Side-chain changes in a nanobody against a GIY-YIG nuclease family protein

The target is a GIY-YIG nuclease family protein from the Bacteroidota/Chlorobiota group, or possibly one domain of it.

Target sequence: MDVQYYTYILKSTKDGKYYYGHSKDLTKRLKEHNAGKVRSTKGRRPFVILYSETFTSKSEAYKREIYFKSIEGYNYLRENRII

The site centers on the target strand from F47 to F55, a helix bearing T27, L30, K31 and N34, and nearby loops. The binder is a nanobody (VHH), with three variable loops called CDR1, CDR2 and CDR3.

Starting design and first lead: EVQLVESGGGVVQPGGSLRLSCAASGFTIGDYITYWYRQAAGIERELIASIDLGGYKVYVKSVKGRFTISRDNSENTMYLQMNSLRAEDTGLYYCAKARTRRVGGRTIINASPAYWGQGTLVTVSS

Predicted starting complex, target first:
């Protein structure tokens, strides 16, 4: 059984802005955000999945999240019309 | 070829109900995140509901409790049951599909730019 890690981008349906993270279980994490279990996103609910990538290691998914939060990552996401 | 075809729109009075359909071809609808959007005149398309592969549903606040997204994998069709319709629900309704790609051993899901249908018009006249 392959272990999968996700780097993900959520879009707030309330403010149209984004949230970046990584998780072993994308659907479970989305449900936690939308159930109000994550303090930083509680007031911005509900969210939908905008983008995700899978990896076989947690380290790679975390590095990708950090990249998306950087200036270079922002430019990549804009240039590819992901955001 | 991926296609999405919306149907079921029409003219109803406030408080009425409609059921929209989104017939998919070229892909299996249950394998993707799929969405309903609507567009009122002069406004950008807005997301109103989504359903994921496992059947998890998300609704925006303005429709939660009144609209229900669902799908029937045997008919390869997604639905939007719209109840307690209001004048502000008037608009062109679209279904959309997230794009999935494989790059190396990685799977990428991208909801922007989604595949779109042509839309079905809902008019709620007061």
């Amino acid at each position: 059984m392959d272990v999968q890690y996700y780097t993900y981008i959520l879009k707030s349906t309330k403010d149209g802005k984004y949230y970046y993270g990584h998780s072993k279980d994308l659907t479970k994490r989305l449900k936690e955000h939308n159930a109000g279990k994550v303090r930083s996103t509680k007031g911005r609910r509900p969210f939908v999945i905008l983008y995700s990538e899978t990896f076989t290691s947690k380290s790679e998914a975390y590095k990708r999240e950090i990249y998306f939060k950087s200036i270079e990552g922002y430019n990549y996401l804009r240039e590819n019309r992901i955001i | 070829e991926v296609q999405l075809v919306e149907s079921g729109g029409g003219v109803v009075q406030p408080g009425g109900s409609l059921r929209l359909s989104c017939a998919a071809s070229g892909f299996t609808i249950g394998d993707y995140i799929t969405y309903w959007y609507r567009q009122a005149a002069g406004i950008e398309r807005e997301l109103i509901a989504s359903i994921d592969l496992g059947g998890y549903k998300v609704y925006v606040k303005s429709v939660k409790g009144r609209f229900t997204i669902s799908r029937d994998n045997s008919e390869n069709t997604m639905y939007l049951q719209m109840n307690s319709l209001r004048a502000e629900d008037t608009g062109l309704y679209y279904c959309a599909k997230a794009r999935t790609r494989r790059v190396g051993g990685r799977t990428i899901i991208n909801a922007s730019p989604a595949y779109w249908g042509q839309g079905t018009l809902v008019t709620v006249s007061s």

Numbering runs sequentially along each chain and follows no antibody scheme. Read every binding effect here as a prediction, since structures and outcomes alike are computed rather than measured.

1. The binder is changed by N110D+P113G in CDR3. N110 rests against target Y51, while P113 has no lasting contact. No net effect on binding is predicted, and the starting design remains the current lead. D110 still meets Y51, although binder R106 loses its packing on target T54. Aspartate has nearly the shape of asparagine, which may explain the tolerance.

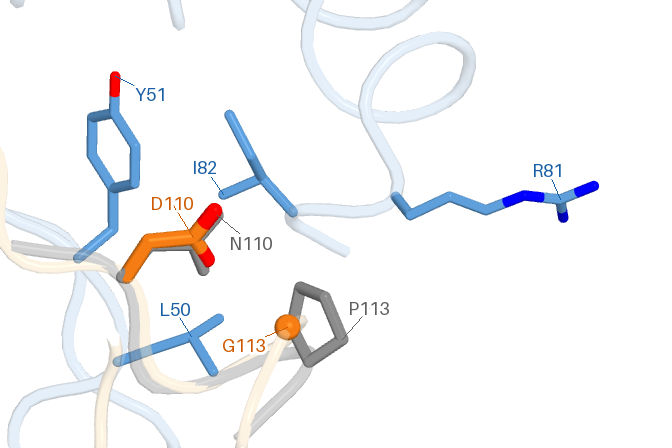
N110D+P113G near target L50, Y51, R81 and I82, with old side chains gray, new ones orange and target residues blue. Here and below, any dashes link polar atoms that lie close in one sampled model; the text goes by what most predictions agree on, which may be fewer bonds.

2. I109V+A111V alters two CDR3 residues whose backbones hydrogen-bond to those of target S52 and L50, respectively; A111 also packs against L50. The target is expected to find this an essentially unchanged partner, so the lead stays. V109 keeps its bond, while V111 keeps only the packing. Backbone pairing does not use the side chain directly, which probably allows some latitude.

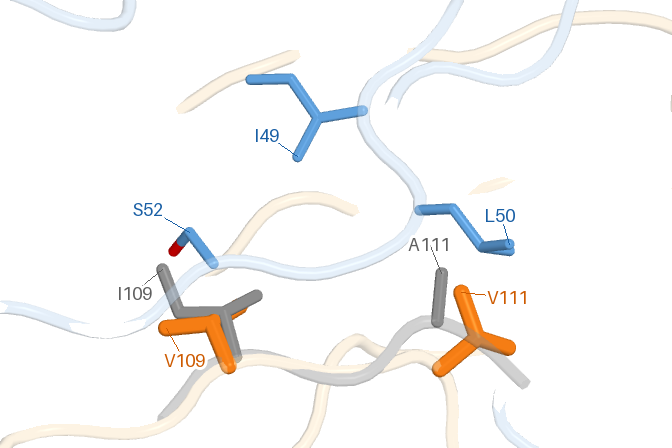
I109V+A111V beside target I49, L50 and S52.

3. N110M replaces the asparagine lying against target Y51. This variant is predicted to perform worse than the current lead and is dropped. It cannot be placed reliably on the target, so its contacts are unknown. Given the tolerance for aspartate, a short polar side chain may fit better here than a long, flexible hydrophobic one.

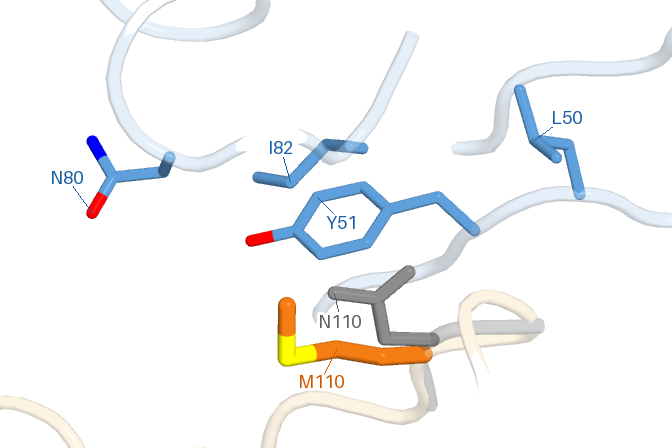
N110M with target L50, Y51, N80 and I82.

4. S50D+I109V changes a CDR2 serine that grazes target V48 and the CDR3 residue paired with target S52. A large impairment of binding is predicted, and the lead stands. No dependable pose emerges. Because I109V is tolerated in variant 2, suspicion falls on S50D, which may force a charge against hydrophobic surface.

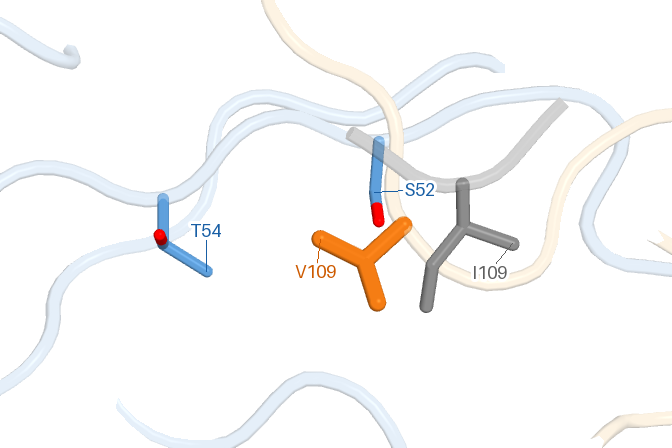
I109V near target S52 and T54, with the variant laid onto the earlier design's pose.

5. R106H+T107V alters neighbors in CDR3. R106 lies against target T54 and F55, and T107 hydrogen-bonds with that threonine, including backbone to backbone. The target is expected to find this a much looser partner, and the pair is discarded. The binding geometry is uncertain. Histidine lacks arginine's reach and valine lacks threonine's hydroxyl, so either loss could matter.

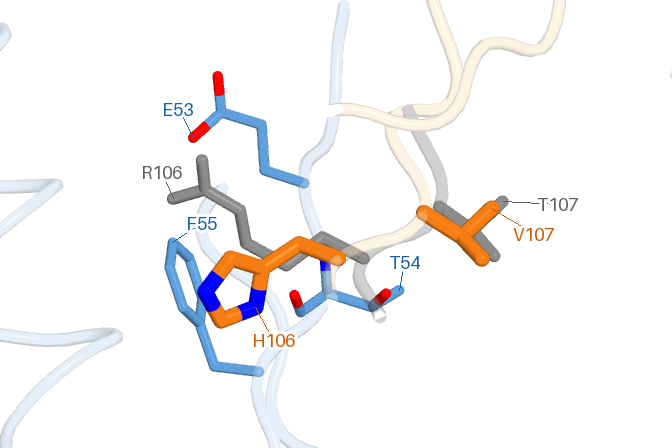
R106H+T107V beside target E53, T54 and F55.

6. R106T+A111S replaces the arginine touching target T54 and F55 and the alanine paired with target L50. The variant is predicted to perform far worse than the current lead, which is retained. With no trustworthy pose, the cause remains open: threonine may be too short, or serine too polar beside a leucine.

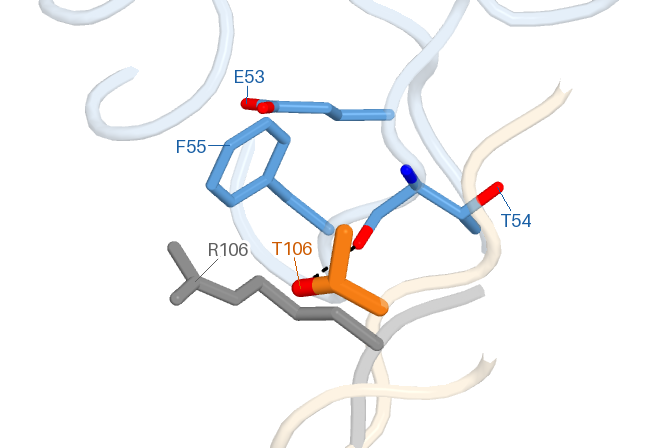
R106T with target E53, T54 and F55.

7. The binder is changed by R106V alone, again at the contact with target T54 and F55. Predicted binding falls sharply, and the mutation is rejected. Although the complex is uncertain, the effect now belongs to one position. A short, branched side chain probably cannot replace arginine's long aliphatic stem and charged tip, which would also fit the threonine result.

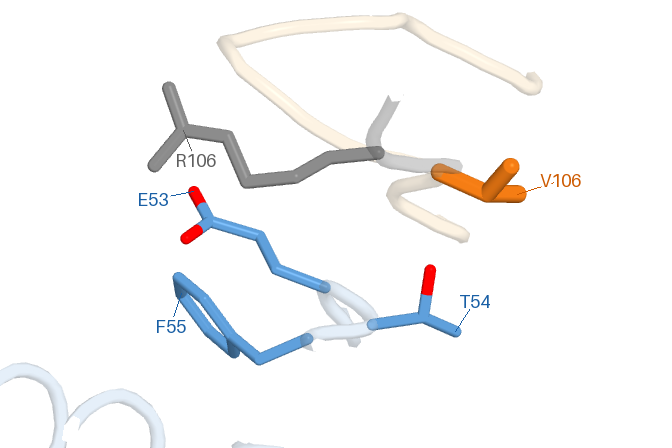
R106V near target E53, T54 and F55, with the variant superimposed on the earlier design's pose.

8. T107M+A111V changes the residues paired with the backbone of target T54 and L50. A looser partner is predicted, so neither mutation is kept. The model settles on no clear arrangement. A111V is tolerated in variant 2, making T107M the likelier cause; methionine gives up both a hydroxyl and the branching that favors an extended strand.

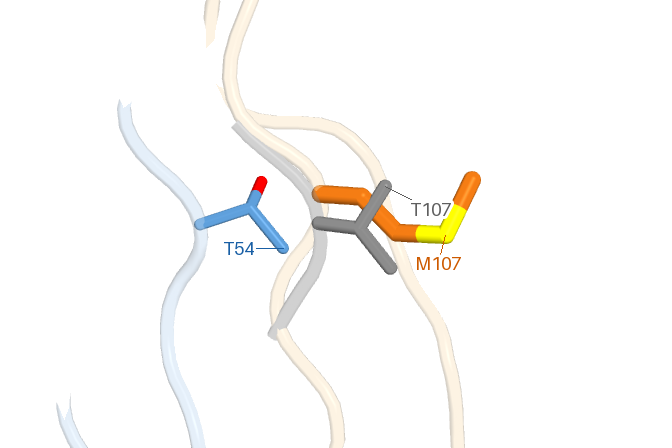
T107M beside target T54.

9. D52Y+Y56W enlarges two CDR2 residues. D52 lightly touches target T27, while Y56 lies against target L30 and K31 and hydrogen-bonds to N34. The variant is predicted to perform far worse than the current lead and is set aside. Its placement is unresolved. Two bulkier side chains may crowd the helix, but their effects cannot be separated here.

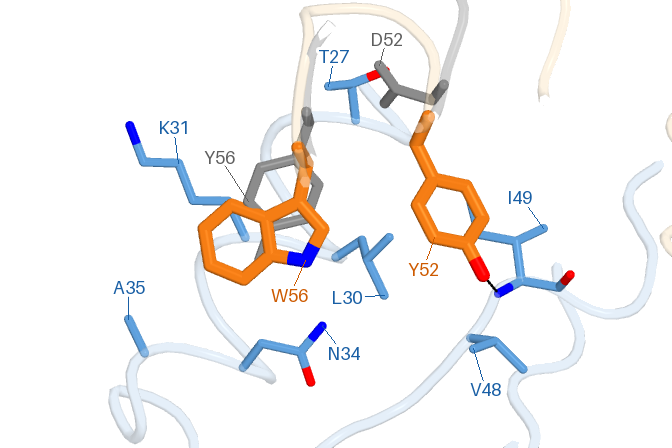
D52Y+Y56W among target T27, L30, K31, N34, V48 and I49.

10. The binder is changed by I33L+V58F. I33 in CDR1 contacts target I49, and V58 in CDR2 contacts target P46 and V48. Impaired binding is predicted, leaving the lead in place. There is no reliable pose to inspect. Both replacements remain hydrophobic, so the difficulty is probably one of shape or size.

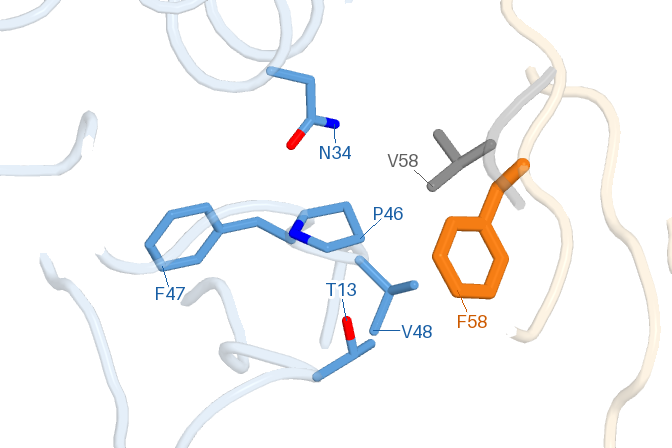
V58F with target T13, N34, P46, F47 and V48.

11. G54E+I109T replaces a CDR2 glycine without a stable contact and the isoleucine paired with target S52. The target is expected to find this a much tighter partner, and it becomes the current lead. Binder E54 now packs against target T27, despite lying near the like charge of target D25, and T109 preserves the backbone bond. The added packing may help, as may a more polar residue at 109 that still suits a strand. Neither mutation can be credited alone.

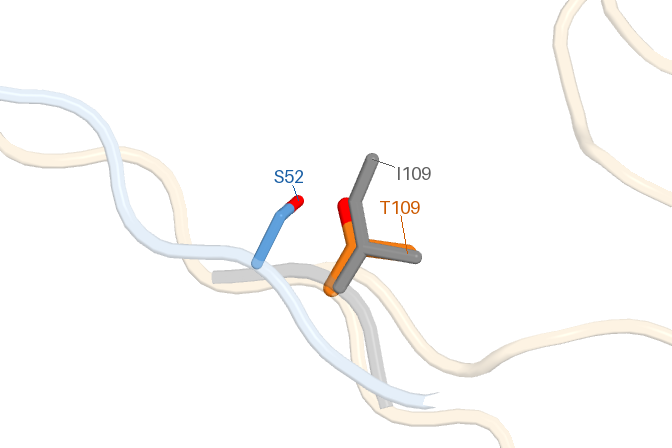
I109T beside target S52.

12. T34L changes a CDR1 residue that makes no persistent contact with the target. The variant is predicted to perform on par with the current lead and is not carried forward. Leucine makes no steady contact either, which plausibly explains the indifference.

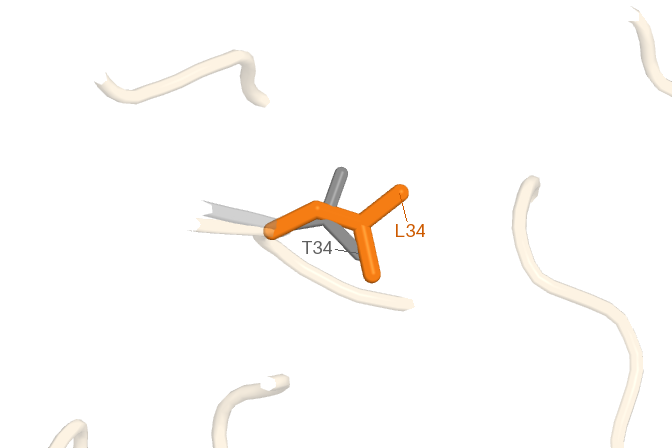
T34L, with no target residue close enough to be drawn.

13. The binder is changed by Y56W alone, replacing the tyrosine that touches target L30 and K31 and bonds to N34. A large impairment is predicted, so tyrosine stays. Tryptophan retains only the K31 contact. Binder D52 also loses a hydrogen bond it makes to target T27 in the lead, and binder E54 no longer sits near target D25, while binder S112 gains a bond to the backbone of target R81. The larger ring seems to unsettle CDR2's fit against the helix.

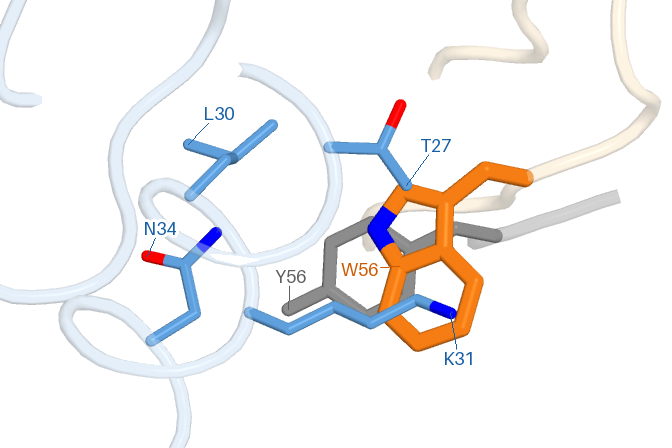
Y56W with target T27, L30, K31 and N34.

14. Y56F+T109N alters the same helix-facing tyrosine and the threonine paired with target S52. The target is expected to find this a far looser partner, and the lead is unchanged. No convincing pose is obtained. Phenylalanine lacks the hydroxyl for bonding to target N34, and asparagine favors strands less than threonine does, so both mutations may contribute.

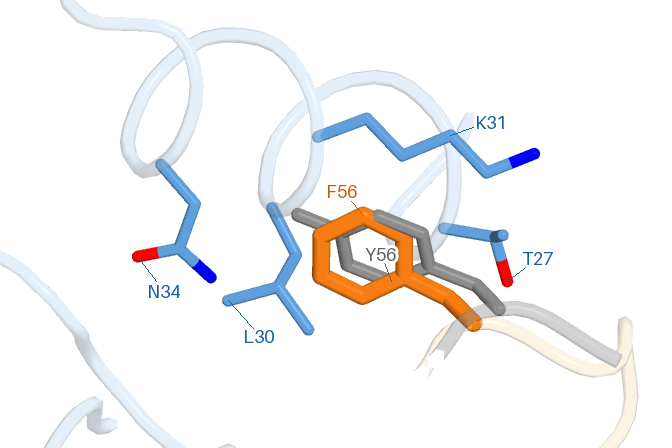
Y56F beside target T27, L30, K31 and N34.

15. Y59V shrinks a CDR2 residue that only brushes target P46. The variant is predicted to perform better than the current lead and takes its place. Valine touches P46 just as lightly, so the contacts at this position do not explain the gain. An indirect effect on the neighboring binder residues is possible.

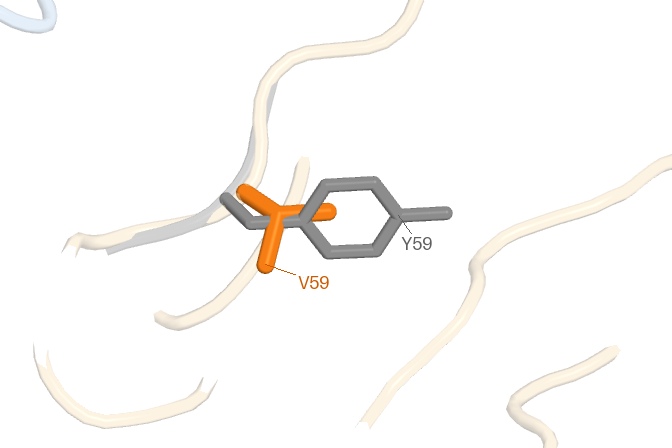
Y59V, with no target residue near enough to be shown.

16. The binder is changed by Y56R+T107V. In the current lead, Y56 contacts target T27, L30, K31 and N34, and T107 bonds to target T54. Severe impairment is predicted, and both mutations are dropped. The bound arrangement is uncertain. Arginine removes the aromatic ring and may be repelled by target K31, but T107V, also present in variant 5, could share the blame.

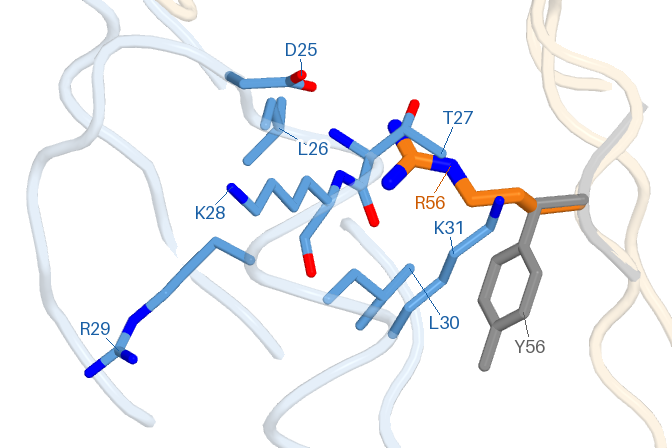
Y56R near target residues D25 through K31, with the variant laid onto the earlier design's pose.

17. R106L+S112W changes two CDR3 residues. R106 now forms a salt bridge with target E53 and packs against F55, near the like charge of target R64; S112 touches target I82. A much looser partner is predicted, so the lead holds. L106 makes a backbone hydrogen bond to target T54 but loses arginine's contacts, and binder T107 loses one of its bonds to T54. W112 lies against target R81 and bonds to the backbones of R81 and I83. These additions apparently cannot make up for the arginine, though the tryptophan may carry its own cost.

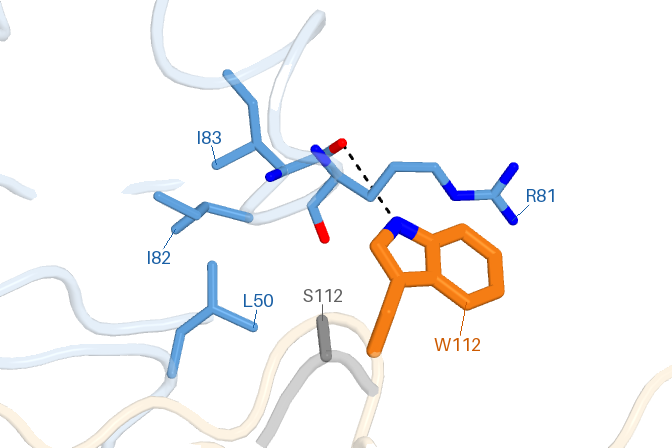
S112W with target L50, R81, I82 and I83.

18. V58I adds one carbon to the side chain resting on target P46 and V48. The variant is predicted to perform worse than the current lead and is not kept. I58 holds both contacts, but binder D52 and Y56 lose theirs with target T27, and binder E54 is no longer close to target D25. Even this little extra bulk may shift CDR2, consistent with the phenylalanine in variant 10.

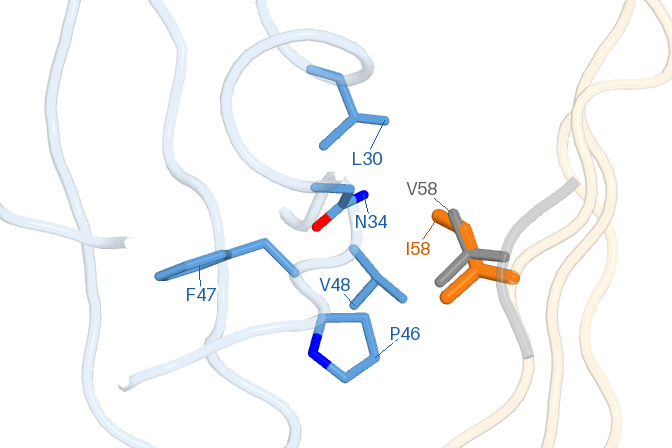
V58I among target L30, N34, P46, F47 and V48.

19. The binder is changed by D52Q+L53T in CDR2. D52 hydrogen-bonds to target T27, while L53 has no regular contact. Enhanced binding is predicted, and this variant becomes the current lead. Q52 packs against target L30 and V48 and bonds to the backbone of I49, while binder T53 takes over the T27 bond and also touches I49. In exchange, binder Y35 loses its bond to I49, and binder Y56 and S112 lose their packing on target T27 and I82, respectively. The pair may cooperate, with the longer, neutral glutamine reaching the strand while threonine holds the helix.

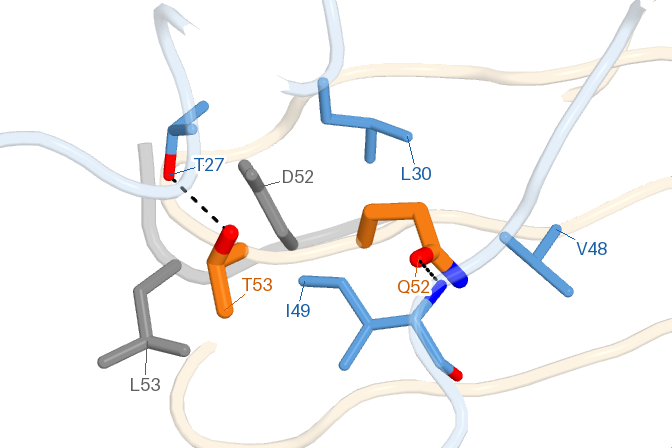
D52Q+L53T with target T27, L30, V48 and I49.

The best design overall is variant 19, which carries D52Q+L53T+G54E+Y59V+I109T. It is predicted to bind far better than the starting design, and its interface is modeled with confidence.

Final sequence: EVQLVESGGGVVQPGGSLRLSCAASGFTIGDYITYWYRQAAGIERELIASIQTEGYKVVVKSVKGRFTISRDNSENTMYLQMNSLRAEDTGLYYCAKARTRRVGGRTITNASPAYWGQGTLVTVSS

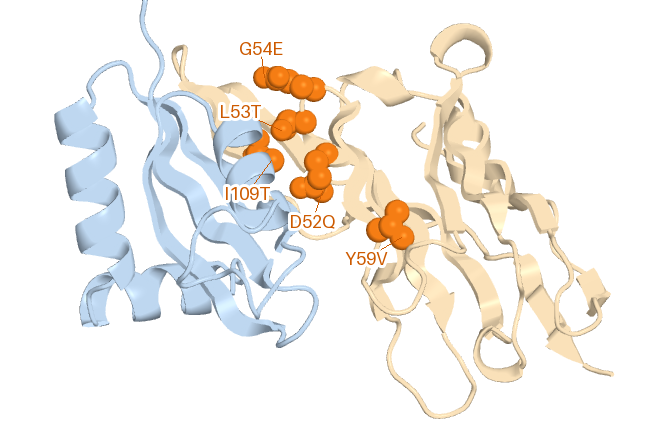
The whole final complex, with the target pale blue, the binder pale orange and side chains that differ from the start as orange spheres.

The predictions favor a binder whose CDR3 pairs with the target strand, joining the backbones of binder 107, 109 and 111 to target T54, S52 and L50. Threonine suits 107, a branched residue such as threonine suits 109, and alanine suits 111. Between them, binder I108 and a short polar residue at 110 cover target Y51. Position 106 prefers arginine, which reaches both target E53 and F55.

In CDR2, the predictions favor tyrosine at 56 for packing and hydrogen bonding on the target helix, supported by glutamine at 52, threonine at 53 and glutamate at 54, although those three are never changed singly. Valine is preferred at 58 and, for unclear reasons, at 59. Binder I33, L47 and V60 supply hydrophobic contacts to target I49, V48 and T13.

The clearest things to avoid are replacing binder R106 or Y56, enlarging V58, and placing a long hydrophobic residue at 110. Paired mutations also caution against a negative charge at binder position 50 and against giving up T107. In these models, a close fit to the strand and helix is favored over added bulk.